# Antibody Fv variants against a YCII-related domain-containing protein

Target, a YCII-related domain-containing protein: MKYLILMQVDPTVLENLTDDQQKSIMDGHAAFMAEIKASGEMLSTHALGDPSQTTTVRARGGKPEVLDGPYAETKEFMGGYYLIDVESKDRAVELARKIPDASIDGLALEVRPVMFSDGEPV

Starting Fv, with heavy (HC) and light (LC) chains each numbered sequentially: VH: EVQLVQSGAEVKKPGSSVKVSCKASGGTLYGYAVSWVRQAPGQGLEWMGAIVQYYDITNYAQKFQGRVTITADESTSTAYMELSSLRSEDTAVYYCARSRPKTSNLKYWGQGTLVTVSS VL: NFMLTQPHSVSESPGKTVTISCTRSSGSIRGGSIQWYQQRPGSAPTTVIYEGSYRPSGVPDRFSGSIDSSSNSASLTISGLKTEDEADYYCQSAGEEPYSYIFGGGTKLTVL

Folding the sequences together gives this model.
């Protein structure tokens, strides 16, 4: 079963991380990736950039419209994701608990099942 | 306390190059973006380029493309900016600044390095 | 790329309120997060507003930032002006490419 683990980030929390916290997060992600690569559960991961550099394409009068900035004006933004293939939802949640973000107030992980998949694992 | 400490002031001749260093003290550049910003006497701030060594990313302002090279050494927490083919209009204070990769806030600035280009 | 236009100078009396504008020439003001920096003579800039409206720790709450999509601009508002607020102020946006930044031309604030 495939799940997407979405990393949600409060920009004020990010702004106030200490250098030691930053290093711990980066080292923790590296260790997590090594673990789930070794178990064969990781399909892909991507870190995303500054959400303010987003271009939105939306419908206006039934036609595509290109806008600068994110579609929703929210405080939190999606900072990246892991795509995983695991035996159960319980295993997906267990993996999410190991990600450093799960232990920092103001950061969060969403575990969302993949409904349809097409393409090659990366 | 995180401080960015830059190399000292330099006097250069036209046509030469300058390499300015920026070292994190009491902190690190590991996993951060480092920008270089200059300010000519009596003028505004001008972004020159940035590096995120962790992601192997460099980006240069088009004005400096081909003349600027930004590098970093993670092991020494030091970033470098080299500007070649110097001209008198390159006389400025050169700042390094550190930001997080997912934000645009240049939170920590170096003290600035005056580069004077004169014959 | 786009430009960020600021007034060259503004002045106001102590205790009053001043607003410094930052207008984006093309594309939406919301197409890049907005920072505001204060720079005193001989010093490096310091952030007074980030992400449009957040204050760093230690910045007084009399500093505020806002975004106006209809005028395609950002504003820095300083209430209860003090003589120590006399400085140059720069707006800055994320550019159109990753790790690319645009500065406004700067505004000299004089407190009379």

All structures and binding effects here were predicted by a model, and none was measured experimentally.

## HC T103->L

The HC T103->L variant was expected to bind more tightly than the start and became the incumbent. In CDR-H3, threonine had packed only against target L14. Leucine also reached target P11, E15 and F77, probably filling this largely nonpolar patch better.

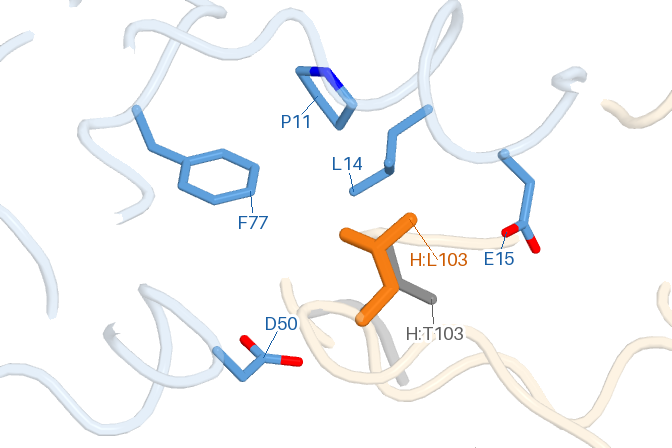
HC T103->L, with the old side chain gray, the new one orange, and target P11, L14, E15, D50 and F77 blue. In every panel, a dashed line is a polar contact in that particular model; a bond that most other predictions lack is treated as absent in the text.

## LC G95->N

With LC G95->N, the Fv was predicted to be an unchanged partner, so glycine stayed. Both residues hydrogen-bonded to target Q53 through the CDR-L3 backbone, an interaction that needs no side chain.

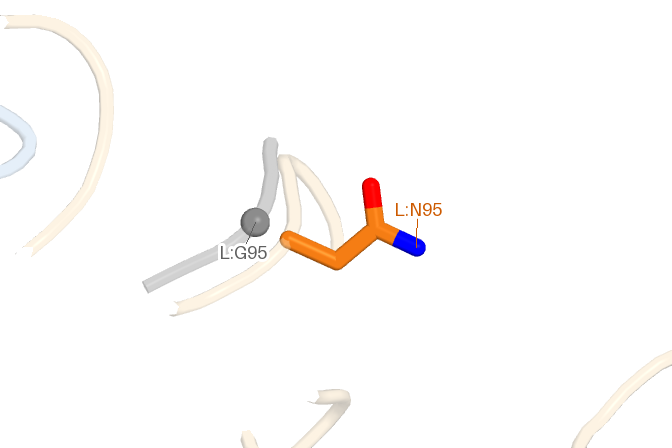
LC G95->N, with no target residue near enough to draw.

## HC K102->Y and LC S28->H

Modelled engagement persisted unchanged with HC K102->Y and LC S28->H, and neither was kept. In CDR-H3, tyrosine traded lysine's contacts with target F77 and G79 for packing against L14. In CDR-L1, histidine still touched target D68 but lost the backbone hydrogen bond.

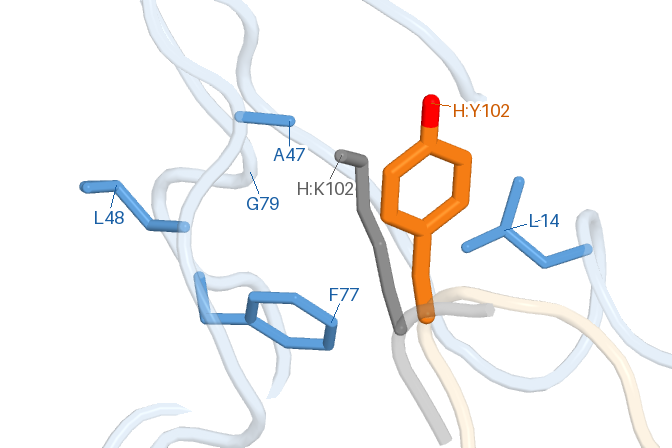
HC K102->Y beside target L14, F77 and G79.

## HC S104->F

HC S104->F left predicted affinity about the same and was set aside. Hydrogen bonds from this CDR-H3 position to target D50 gave way to ring packing on the same residue, suggesting that those bonds were replaceable.

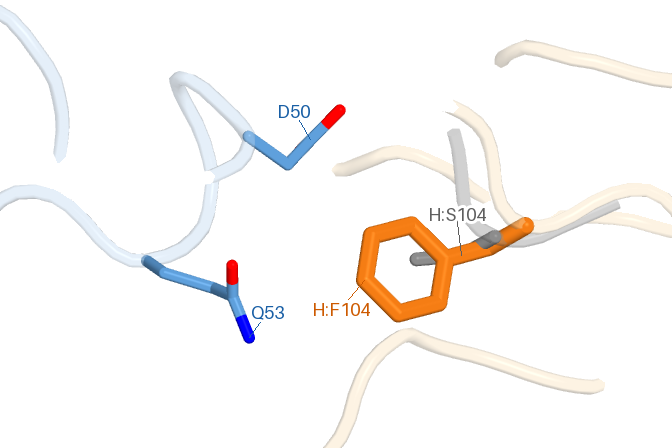
HC S104->F with target D50 and Q53.

## HC Y54->F

HC Y54->F was a probable wash in the model, and tyrosine remained. Either CDR-H2 ring lay against target M26, so the hydroxyl appeared dispensable in this incumbent.

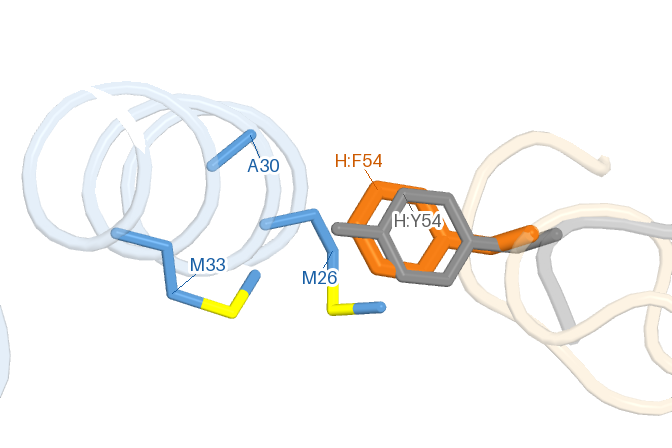
HC Y54->F near target M26, A30 and M33.

## HC G31->Y

The HC G31->Y variant was expected to bind more tightly and became the incumbent. The CDR-H1 glycine had only grazed target Q22 and M26. Tyrosine lay along the target helix at K23, M26 and D27, hydrogen-bonding to D27 and, through its backbone, to Q22. A large ring with a polar tip plausibly suited this mixed surface.

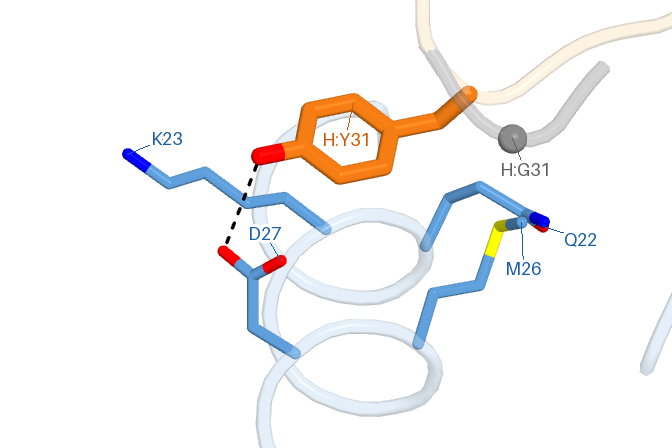
HC G31->Y with target Q22, K23, M26 and D27.

## LC Y101->K

With LC Y101->K, the Fv was modelled as an equally tight partner, and the incumbent stood. Neither residue at this CDR-L3 position made lasting contact with the target.

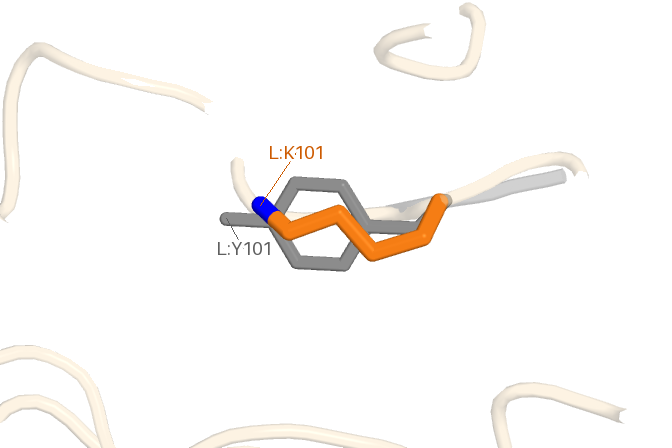
LC Y101->K, with no target residue within drawing range.

## LC S33->R and LC Y50->N

Predicted engagement held steady with LC S33->R and LC Y50->N, and both were dropped. In CDR-L1, arginine exchanged a hydrogen bond to target D50 for one to the K75 backbone, plus packing on P51 and F77. The framework asparagine lost most contact with target E15. Gains and losses may have cancelled.

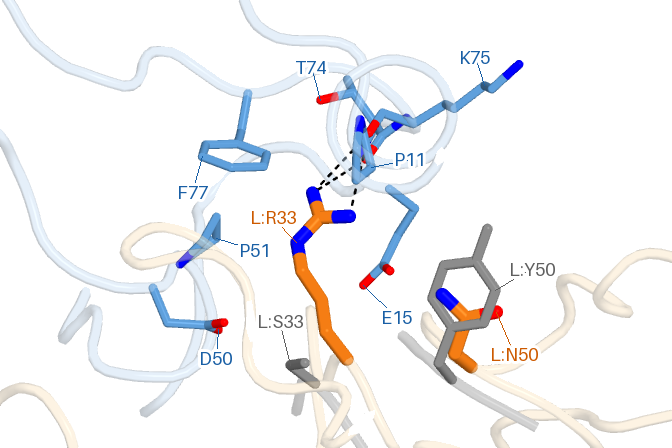
LC S33->R and LC Y50->N among target E15, D50, P51, K75 and F77.

## HC R100->N and LC P98->I

Together, HC R100->N and LC P98->I raised predicted affinity, and both entered the incumbent. In CDR-H3, asparagine kept hydrogen bonds to target Q22 and the L14 backbone but shed arginine's other bonds and its packing on L14, E15 and L17. Nearby, HC K102 gained a hydrogen bond to the target L48 backbone, and the HC S104 backbone gained one to target D50, perhaps because the loop settled better. The CDR-L3 isoleucine, like proline, only brushed the target. Neither replacement could be credited alone.

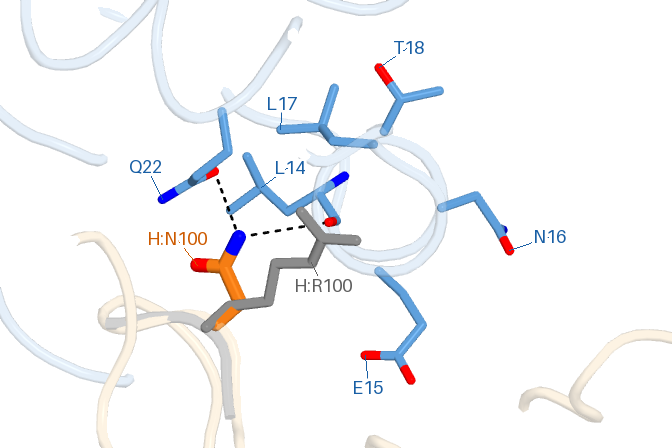
HC R100->N with target L14, E15, L17 and Q22.

## HC R98->L and HC L103->E

HC R98->L with HC L103->E was a large predicted impairment and was rejected. The variant could not be placed reliably on the target, so its contacts were unknown. These CDR-H3 replacements removed the salt-bridge partner of target D19 and put a carboxylate where leucine had met target P11, L14, E15 and F77. Either could have been costly.

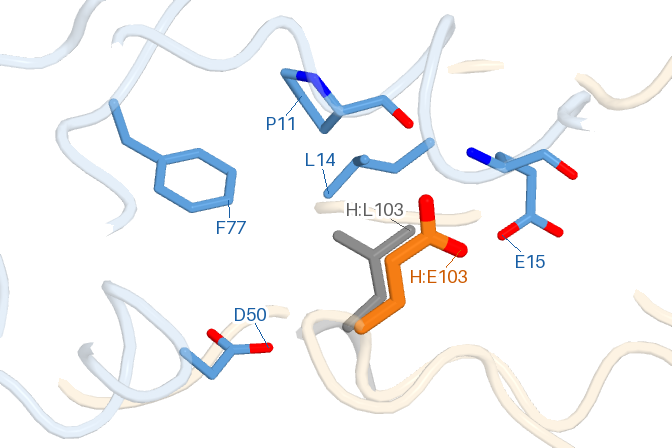
HC L103->E laid onto the incumbent's pose, with target P11, L14, E15 and F77.

## HC G27->R and HC K107->R

The variant with HC G27->R and HC K107->R was expected to bind about as well as the incumbent and was not retained. The CDR-H1 arginine formed a salt bridge with target D20, and the CDR-H3 arginine added one with target E15. Backbone hydrogen bonds lost from HC T28 and HC S104 may have offset them.

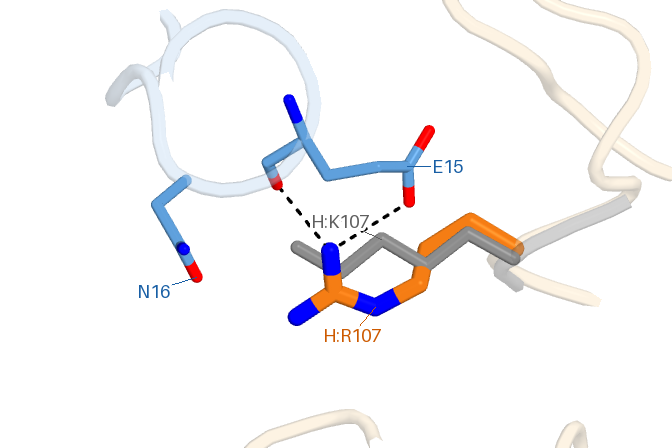
HC K107->R beside target E15 and N16.

## HC Y31->K and LC G32->Y

With HC Y31->K and LC G32->Y, the Fv was predicted to be a looser partner, and both were discarded. Lysine still touched target M26 and formed a salt bridge with D27, but lost the Q22 and K23 contacts. The CDR-L1 tyrosine newly reached target P70, E73 and T74. Losing the CDR-H1 ring seemed the likelier cause, though it was not isolated here.

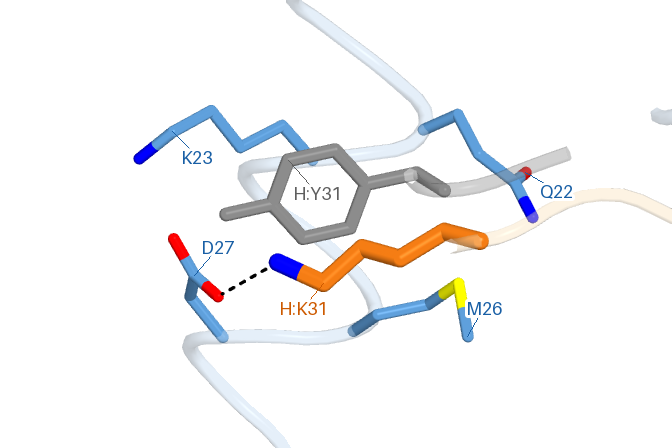
HC Y31->K with target Q22, K23, M26 and D27.

## HC P101->F

Modelled engagement waned with HC P101->F, so proline stayed in CDR-H3. Phenylalanine packed against target Q22 and M26, which proline had scarcely reached, but HC Y31 lost its hydrogen bonds to target Q22 and D27. Proline may have held a loop shape that accommodated that tyrosine.

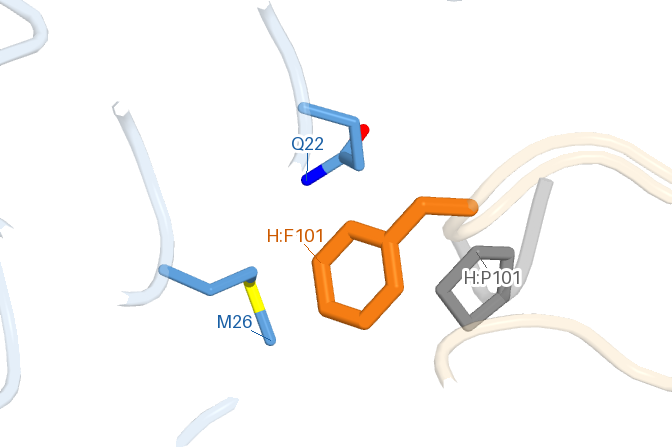
HC P101->F beside target Q22 and M26.

## LC Y54->N

LC Y54->N kept predicted affinity level and was not adopted. This CDR-L2 position still touched target T12 but no longer K75, suggesting that the ring's extra reach mattered little.

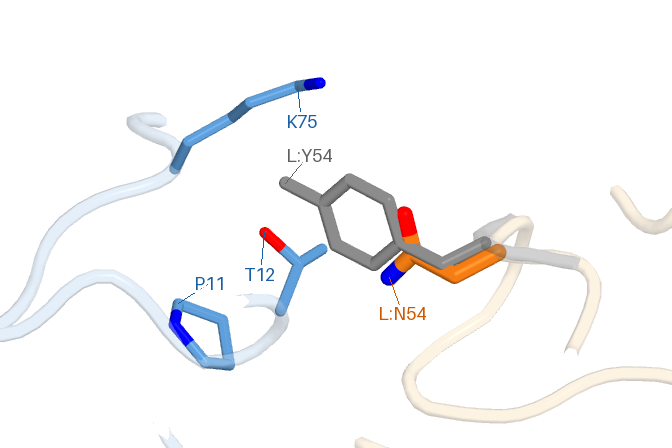
LC Y54->N with target P11, T12 and K75.

## HC P101->A and LC S33->M

HC P101->A with LC S33->M was modelled as a probable impairment, and the incumbent stood. Alanine touched target L14, while methionine traded a hydrogen bond to target D50 for packing on P51. HC Y31 again lost its bonds to target Q22 and D27. Seeing this with both a small and a large residue pointed to the missing proline more than to crowding, although methionine may have contributed.

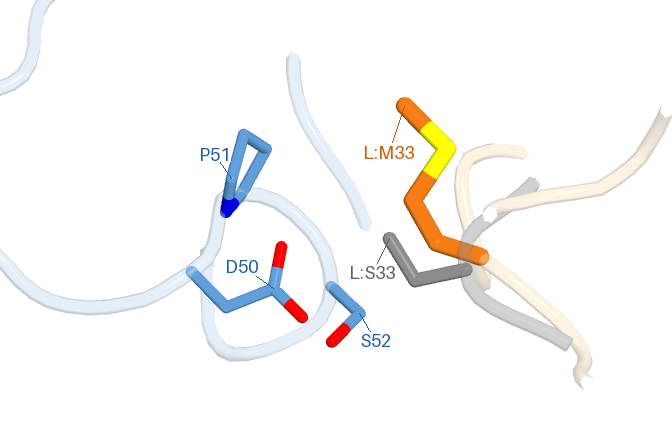
LC S33->M near target D50, P51 and S52.

## LC Y50->S

The LC Y50->S variant was expected to bind as well as the incumbent and was set aside. Serine gave up the framework ring's packing against target T12 and E15, while LC Y54 gained a possibly compensating hydrogen bond to target N16.

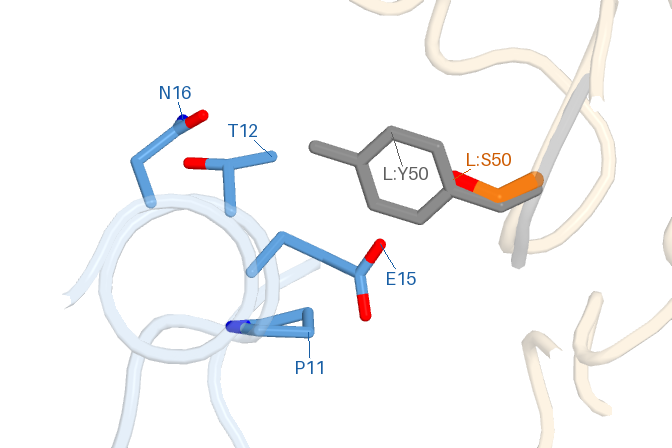
LC Y50->S with target P11, T12, E15 and N16.

## LC R30->S

With LC R30->S, the Fv was predicted to be an unchanged partner, and arginine remained in CDR-L1. Serine removed a positive charge near target R58 but also lost packing on L67 and a hydrogen bond to the P70 backbone, perhaps an even trade.

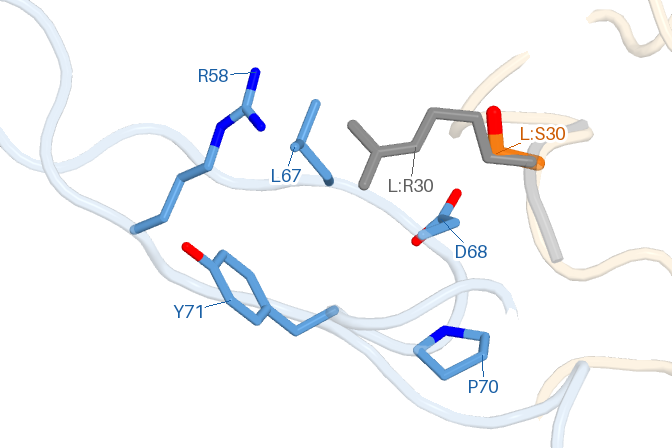
LC R30->S among target R58, L67, D68 and P70.

## The final design and what the predictions favored

The best design carried HC G31->Y, HC R100->N, HC T103->L and LC P98->I. It was predicted to bind far better than the start, with moderate confidence in its modelled interface.

Final sequence: VH: EVQLVQSGAEVKKPGSSVKVSCKASGGTLYYYAVSWVRQAPGQGLEWMGAIVQYYDITNYAQKFQGRVTITADESTSTAYMELSSLRSEDTAVYYCARSNPKLSNLKYWGQGTLVTVSS VL: NFMLTQPHSVSESPGKTVTISCTRSSGSIRGGSIQWYQQRPGSAPTTVIYEGSYRPSGVPDRFSGSIDSSSNSASLTISGLKTEDEADYYCQSAGEEIYSYIFGGGTKLTVL

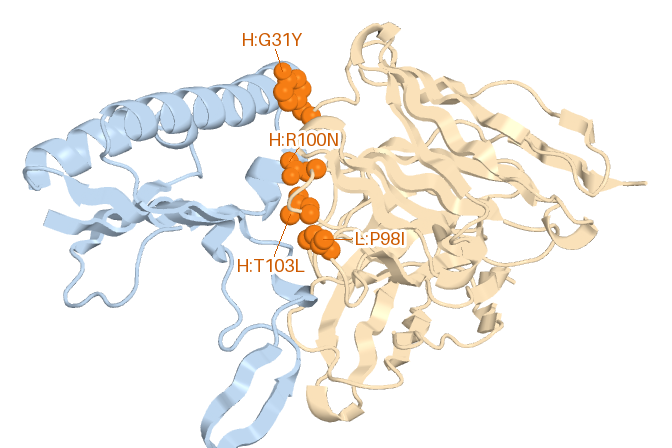
The final complex, with the target pale blue, the Fv pale orange and side chains differing from the start as orange spheres.

The predictions favored fuller coverage of two target surfaces by the heavy chain. A hydrophobic leucine at HC 103 suited the patch around target P11, L14 and F77, and tyrosine at HC 31 suited the helix from target Q22 to D27. Proline at HC 101 appeared to support that arrangement despite making little contact itself. Asparagine at HC 100 was favored together with isoleucine at LC 98. Arginine at HC 98, opposite target D19, seemed worth keeping, though it was never replaced alone.

The predictions argued against replacing HC P101 and, on evidence from paired replacements, against losing the HC Y31 ring or making HC 103 acidic while removing HC R98. Most light-chain replacements were tolerated without benefit, and added salt bridges or extra packing did not by themselves ensure tighter predicted binding.